Designing a nanobody against a bacterial gamma carbonic anhydrase family protein

Target, a bacterial gamma carbonic anhydrase family protein: MILAPYISSKPELIDPSTIFVAEGAVIRGYVILHPYVNIWFNAVIRGDCDRIEIGPGTNIQDGAVLHTDPEFPLSIGSNVTVGHQATLHGCQVGDECIIGMGACILNGAKIGKNSIIGAHALIPEGREIPPKSLVVGVPGKVVRQLGESDIERIRQNAAHYVEYAQLYKQRTQSSEDTVTASRNIPDNA

Starting nanobody (both chains numbered sequentially, without an antibody scheme): QVQLQESGGGLVQAGGSLRLSCAASGNTGNIFYTGWYRQAPGKEREFVAGILPVGYTNYADSVKGRFTISRDNAKNTVYLQMNSLKPEDTAVYYCAVPLFSPGGILDFYQYWGQGTQVTVSS

Backbone model:
Amino acid sequence: MILAPYISSKPELIDPSTIFVAEGAVIRGYVILHPYVNIWFNAVIRGDCDRIEIGPGTNIQDGAVLHTDPEFPLSIGSNVTVGHQATLHGCQVGDECIIGMGACILNGAKIGKNSIIGAHALIPEGREIPPKSLVVGVPGKVVRQLGESDIERIRQNAAHYVEYAQLYKQRTQSSEDTVTASRNIPDNA
Amino acid sequence: QVQLQESGGGLVQAGGSLRLSCAASGNTGNIFYTGWYRQAPGKEREFVAGILPVGYTNYADSVKGRFTISRDNAKNTVYLQMNSLKPEDTAVYYCAVPLFSPGGILDFYQYWGQGTQVTVSS
Repeated sequence: MILAPYISSKPELIDPSTIFVAEGAVIRGYVILHPYVNIWFNAVIRGDCDRIEIGPGTNIQDGAVLHTDPEFPLSIGSNVTVGHQATLHGCQVGDECIIGMGACILNGAKIGKNSIIGAHALIPEGREIPPKSLVVGVPGKVVRQLGESDIERIRQNAAHYVEYAQLYKQRTQSSEDTVTASRNIPDNA
Repeated sequence: QVQLQESGGGLVQAGGSLRLSCAASGNTGNIFYTGWYRQAPGKEREFVAGILPVGYTNYADSVKGRFTISRDNAKNTVYLQMNSLKPEDTAVYYCAVPLFSPGGILDFYQYWGQGTQVTVSS
């Protein structure tokens, strides 16, 4: 077994002009970011052990941690919201989900599309969550099925974050930036 | 505040095309997302496609590759080009925009148009 085979890999940004990466975010290794992905302050995305792929329009909020183990890649679909300080480790998240702030999703877990994982919920290793599920608790339990109005709110929240990120890009590119930490954005963009 | 008017519906044979328009008027400066939705008889309204001012688009799986959403900012109009139409596309089509409450409490009320009928015959 090769531990961390992707340490020297460089992240790939598809259509980089549409992607937002906030100050303090660290992105390393085998990472693929699709158009309109927005990565917020102090998020850590480390694809050194296996691939991380983040679909179009997805937001990774402040302090979220995305990591992998060998044989456990991380994939996140389109228009997903990954809440503040959530931890996603070697899992698969379908399109149009909300991962609540502080939620923890472990290796091999699969989150069906159009689902909401509640704040601080724990999704154990290998757990498969059906589409359109509301999951809460430690360990996470499906407590109801989501309807079309819930799913529309998920879409609109992701859309809101795309627009929010574009405003940040516009307003923080001035010479008036005052306090910054070093950026760990890869040199290949 | 915001008024939406759909147009371009009609009767078309399977395999045909239609172009729907959603014209927005009134206080349009706060529109950050425009969506197309459809409702067939006896079914819930479902998402079809959405577009942001920056040009980012999203489609339901059932219409990917056949439908294209676009916009003309000068006319405050969003279009839905529907190609390779199927009988299961038969529905009333609505456009809608979400709005934020001005009171500082986030409240996603939607403004809806009146709808336009699309009928696809086999």

All structures and binding outcomes here were computed, and none was measured.

Round 1. The starting design was the first reference. The mutation P53R replaced a proline in the binder's CDR2 that only grazed Glu163 on a target helix. Predicted binding of this variant was stronger than that of the reference. Arg53 formed a salt bridge with Glu163, so the gain probably came from giving that carboxylate a polar partner, which proline's side chain cannot be. The variant became the reference.

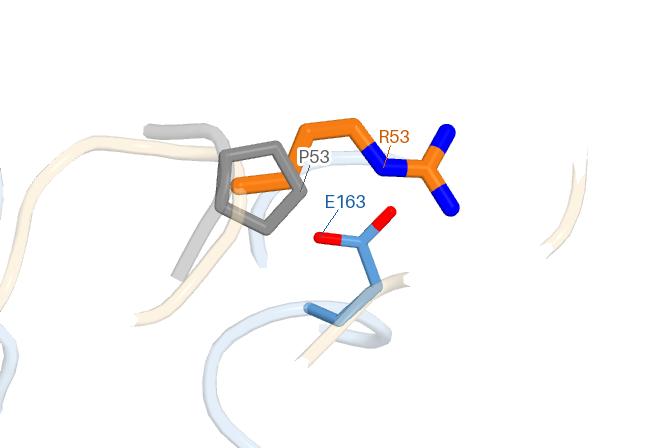
P53R beside target Glu163, with the old side chain gray, the new one orange and target residues blue. Each close-up shows one of several predicted models, with close polar atoms joined by dashes; the text goes by what most predictions agree on, which may be fewer bonds.

Round 2. Y56F+N58D+F100L+F108M altered CDR2 and CDR3. Binder Tyr56 had rested against the target's loop residues Tyr36, Pro56, Gly57 and Asn79, hydrogen-bonding to Asn79 and the Pro56 backbone. Binder Asn58 had hydrogen-bonded to target Glu96, while Phe100 and Phe108 touched target His160 and Gln156, respectively. The computed verdict was that binding worsened, and the reference stayed. Phe56 lost the hydrogen bonds, and Asp58 bonded to Asn79 but brought a negative charge near Glu96. Leu100 still met His160, and Met108 reached target Ser149, Arg153 and Gln156. Charge repulsion was a plausible cost, though no mutation was isolated.

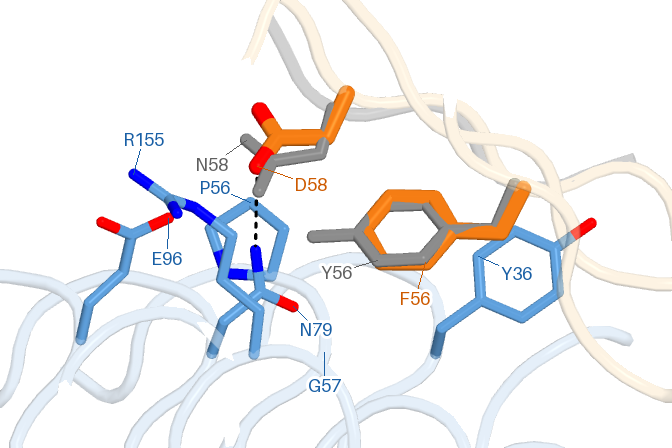
Y56F+N58D among target Tyr36, Pro56, Gly57, Asn79, Glu96 and Arg155.

Round 3. N58I+L106G replaced the binder asparagine that bonded to target Glu96 and a CDR3 leucine that leaned on target Asn157. What the pair did, in the prediction, was boost binding greatly. Ile58 lay against target Arg155, whose long carbon stretch can accommodate a hydrophobic neighbor, while Gly106 made no lasting contact. The new packing may have outweighed the lost hydrogen bond, or glycine may have let CDR3 settle more easily. Both mutations entered the reference.

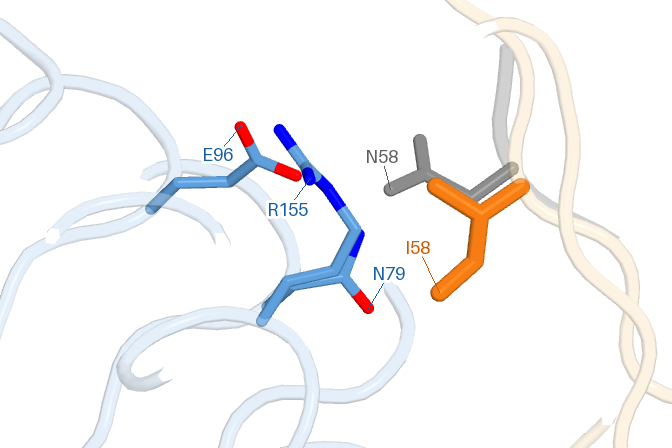
N58I with target Asn79, Glu96 and Arg155.

Round 4. R53S+Q110I changed the binder arginine paired with target Glu163 and a CDR3 glutamine hydrogen-bonded to target Gln156. In a word, predicted binding was worse. Ser53 hydrogen-bonded to Glu163 in place of the salt bridge, while Ile110 lost the bond to Gln156 and only brushed target Glu152. A hydrophobic side chain may have suited this polar patch poorly, but either mutation could have been responsible. Neither was kept.

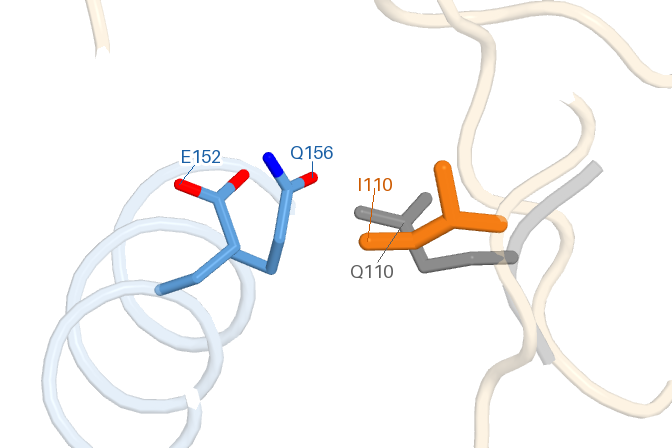
Q110I near target Glu152 and Gln156.

Round 5. R53T alone replaced the binder's salt-bridge partner for target Glu163. Engineered into the reference, it roughly preserved predicted binding. Thr53 hydrogen-bonded to Glu163, suggesting that a neutral donor could serve about as well as a positive charge. That also shifted suspicion for round 4 toward Q110I, although serine and threonine need not behave alike. The reference kept Arg53.

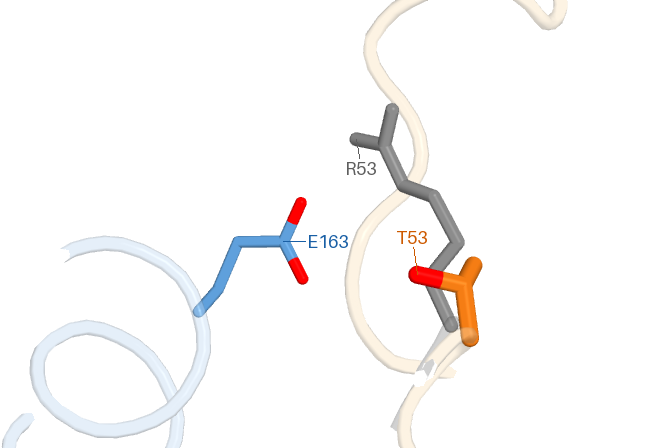
R53T beside target Glu163.

Round 6. Y33F+G55I+Y56L+P98A touched all three CDRs. Binder Tyr33 had contacted target Gln156 and Ala159, Gly55 had skimmed target Tyr36, Tyr56 had sat against the target loops, and Pro98 had met Gln156. Judged against the reference, the set conferred greatly diminished predicted binding and was dropped. No reliable pose emerged, so contacts could not explain the loss. Removing the ring at 56 while adding bulk at neighboring 55 may have spoiled the fit of CDR2.

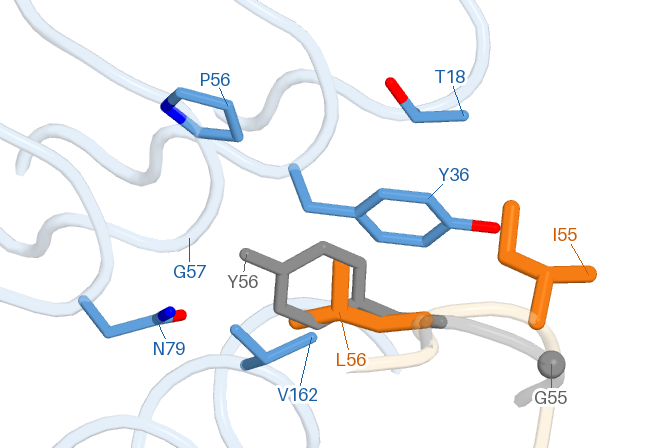
Y56L+G55I, laid onto the reference pose, with target Thr18, Tyr36, Pro56, Gly57, Asn79 and Val162.

Round 7. G104D put an acid in place of a binder CDR3 glycine that had no persistent target contact. The variant's predicted binding was on par with that of the reference. Asp104 found no steady partner either and presumably faced solvent, where a charge costs little. The reference was unchanged.

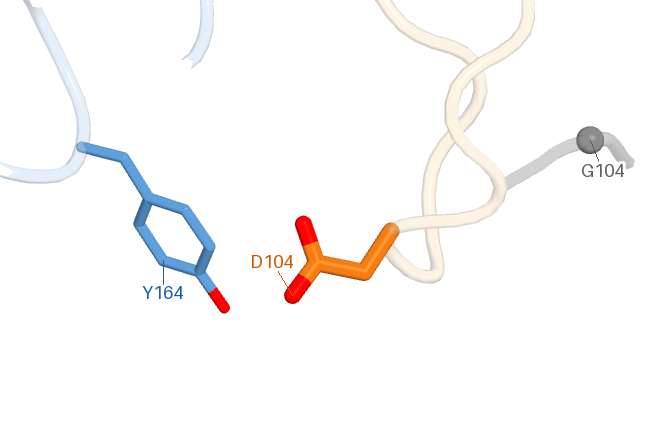
G104D near target Tyr164, with the earlier binder laid onto the variant's pose.

Round 8. Q110S shortened the binder side chain that hydrogen-bonded to target Gln156. The computed verdict on binding was steady. Ser110 made a bond to the same residue, which Ile110 had been unable to do, so polarity seemed to matter more here than length. Gln110 stayed in the reference.

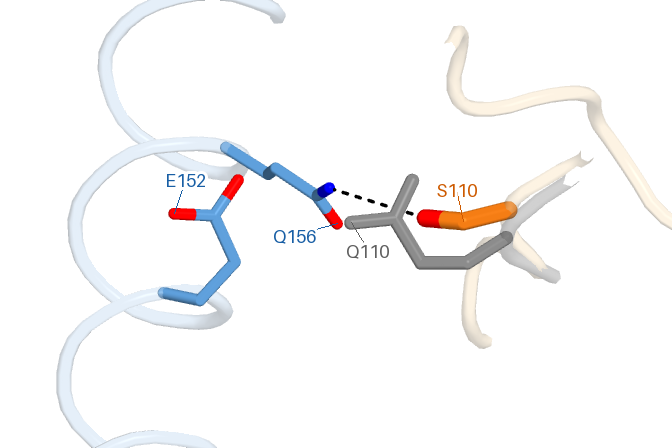
Q110S with target Glu152 and Gln156.

Round 9. P98N replaced the CDR3 proline that rested on target Gln156. In essence, it left predicted binding as it was. Asn98 hydrogen-bonded to Gln156, as did binder Tyr33. Binder Val54 gained a backbone bond to target Tyr36 and Ile105 reached target Tyr164, but Phe32 and Tyr33 left target Ala159, and Phe108 left target His160. The gains and losses apparently canceled, and the mutation was not adopted.

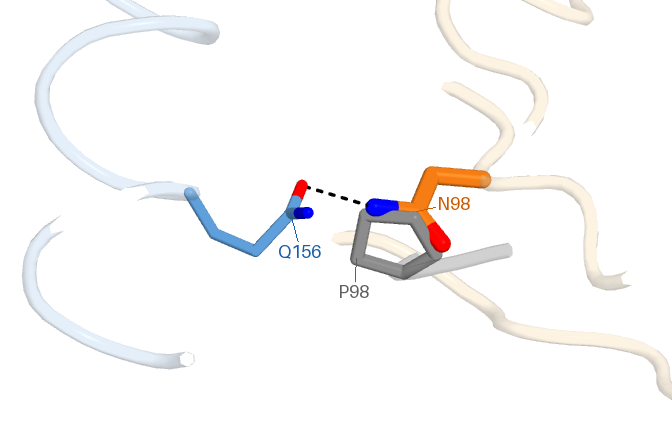
P98N beside target Gln156.

Round 10. F32H changed a CDR1 phenylalanine that lay across Ala159, His160 and Glu163 of the target helix. One word for the predicted result was worse. His32 touched only Glu163. Binder Leu52 also picked up Glu163, but the Arg53 salt bridge disappeared, and Phe100 and Phe108 both came off His160. The larger, more hydrophobic phenyl ring probably both covered the helix and held its neighbors in place. The reference retained Phe32.

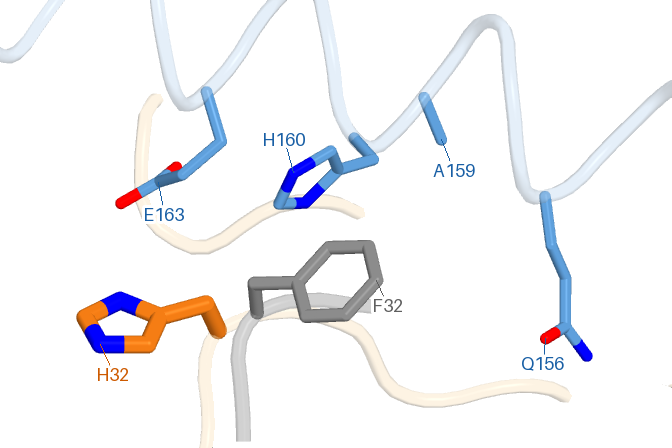
F32H with target Gln156, Ala159, His160 and Glu163.

Round 11. Y56F+P98K removed the binder hydroxyl that bonded to target Pro56 and Asn79, and replaced the proline against target Gln156. Built into the reference, the pair roughly maintained modeled binding and was not carried forward. Phe56 kept the loop packing without the hydrogen bonds, and Lys98 still lay on Gln156. Among other shifts, binder Phe100 gained target Glu163 and Tyr164, while Phe108 lost target Gln156 and His160. The ring at 56 thus seemed more important than its hydroxyl, unless Lys98 masked a loss.

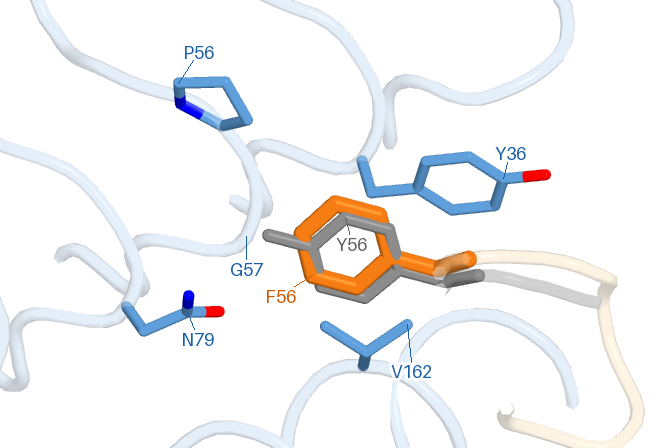
Y56F among target Tyr36, Pro56, Gly57, Asn79 and Val162.

Round 12. F32L+I58G replaced the binder ring spanning target Ala159, His160 and Glu163, and the isoleucine on target Arg155. Compared with the reference, the pair gave much poorer predicted binding and was discarded. Leu32 reached only Glu163, as His32 had, and Gly58 had no stable contact. Binder Arg53 and Val54 gained backbone hydrogen bonds, but the Arg53 salt bridge and the Phe108 contact with His160 were lost. Shrinking two hydrophobic contacts together likely caused the drop, in unknown shares.

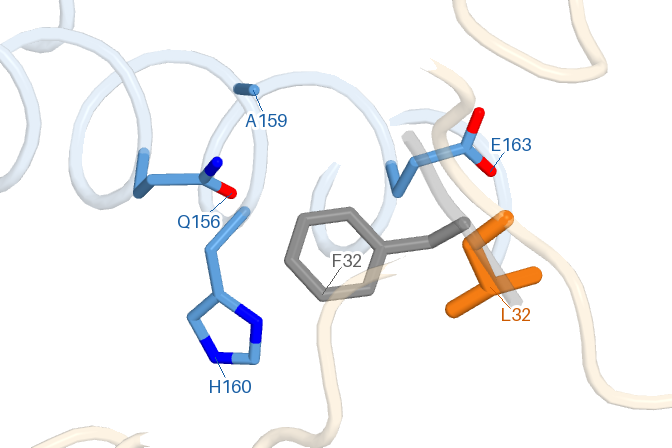
F32L with target Gln156, Ala159, His160 and Glu163.

Round 13. Y33P+Y56K+F100M+F108W replaced four binder aromatics. Tyr33 had touched target Gln156 and Ala159, Tyr56 the target loops, Phe100 target His160, and Phe108 both Gln156 and His160. This variant's predicted binding was far weaker than that of the reference, which stood. Its pose was too uncertain to read contacts from. As in round 6, Tyr33 and the ring at 56 had both been replaced, hinting that at least one mattered.

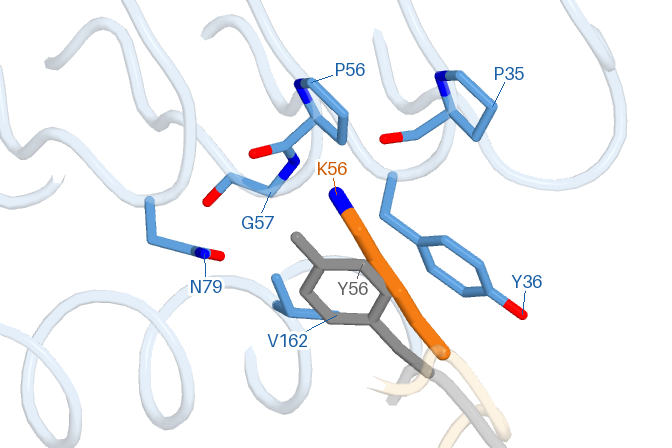
Y56K, laid onto the reference pose, with target Pro35, Tyr36, Pro56, Gly57, Asn79 and Val162.

Round 14. F32L+L52P again changed the binder phenylalanine on the target helix, along with a CDR2 leucine nestled against target Ala159 and Val162. The computed verdict was that binding worsened sharply, and the pair was set aside. No dependable pose was found. Proline may have distorted CDR2 and uncovered a hydrophobic patch, but F32L had also been part of the large loss in round 12, so the blame could not be assigned.

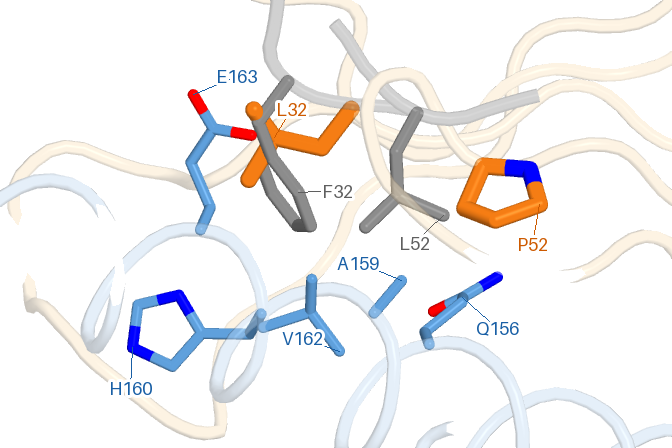
F32L+L52P with target Gln156, Ala159, His160, Val162 and Glu163.

Round 15. F100N exchanged the CDR3 ring that touched target His160 for a small polar side chain. Its effect, basically, was to leave predicted binding unchanged. Asn100 held no regular contact with the target, so the ring had probably contributed little, perhaps because binder Phe32 and Phe108 also covered His160. The reference kept Phe100.

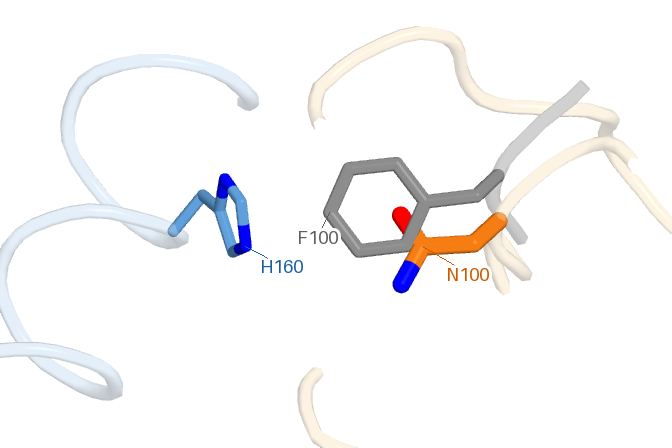
F100N near target His160.

Round 16. P98L+S101D+G104D+I105P changed four CDR3 residues, of which only Pro98, against target Gln156, had made steady contact. Summed up in a word, predicted binding was better. Leu98 stayed on Gln156, and neither aspartate engaged the target. Pro105 settled against target Tyr164 and Leu167 and made a backbone hydrogen bond to target His160. Binder Leu52, Arg53 and Val54 gained contacts with target Glu163, while Phe32 left Ala159 and Tyr33 left Gln156. Proline may have stiffened the loop against a hydrophobic part of the helix, but only G104D had been tried alone, with little effect. All four mutations entered the reference.

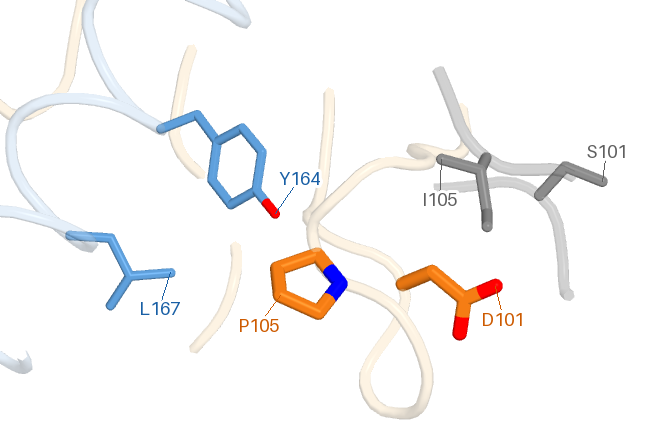
I105P+S101D near target Tyr164 and Leu167, with the earlier binder laid onto the variant's pose.

That reference was the best design overall, carrying P53R+N58I+P98L+S101D+G104D+I105P+L106G. It was predicted to bind far better than the start, with a confidently modeled interface.

Final nanobody: QVQLQESGGGLVQAGGSLRLSCAASGNTGNIFYTGWYRQAPGKEREFVAGILRVGYTIYADSVKGRFTISRDNAKNTVYLQMNSLKPEDTAVYYCAVLLFDPGDPGDFYQYWGQGTQVTVSS

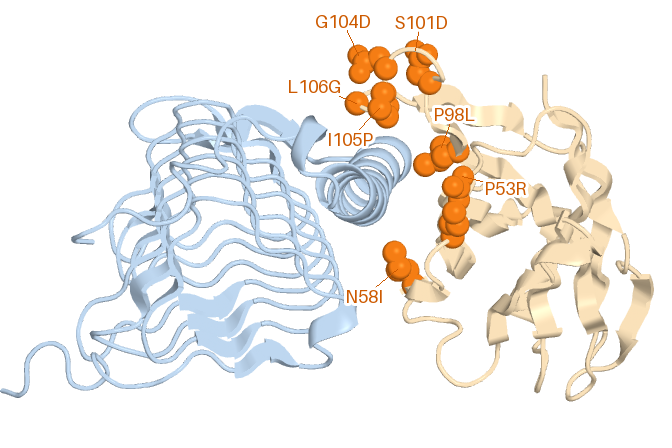
The final complex, with the target pale blue, the binder pale orange and side chains that differ from the start as orange spheres.

The predictions favored a binder that covered the target's helical face from Glu148 to Leu167 with largely hydrophobic side chains. Phe32 on target His160 and Glu163 had the clearest support, since every replacement, alone or in combination, fared worse. Binder Tyr33 and Leu52 covered Ala159, Phe47 and Ile58 lay on Arg155, Leu98 and Phe108 met Gln156, and Pro105 reached Tyr164 and Leu167, though their individual contributions were not separated. Against the target loops around Tyr36 and Asn79, the models favored an aromatic ring at binder position 56, with the hydroxyl apparently optional.

Polar partners completed the interface. At binder position 53, beside target Glu163, arginine and threonine did about equally well, and the final Arg53 bonded through backbone rather than by a salt bridge. Position 110 accepted glutamine or serine. In the framework, Tyr37, Glu44 and Asp61 paired with target Glu152, Glu148 and Lys113, respectively, but were never varied. Binder positions 98, 100 and 104 tolerated varied chemistry.

The predictions argued against histidine or leucine at binder position 32. With less certainty, because these came only in combinations, they also disfavored an acid or glycine at 58, proline at 33 or 52, bulk at 55, a nonaromatic residue at 56 and a hydrophobic one at 110.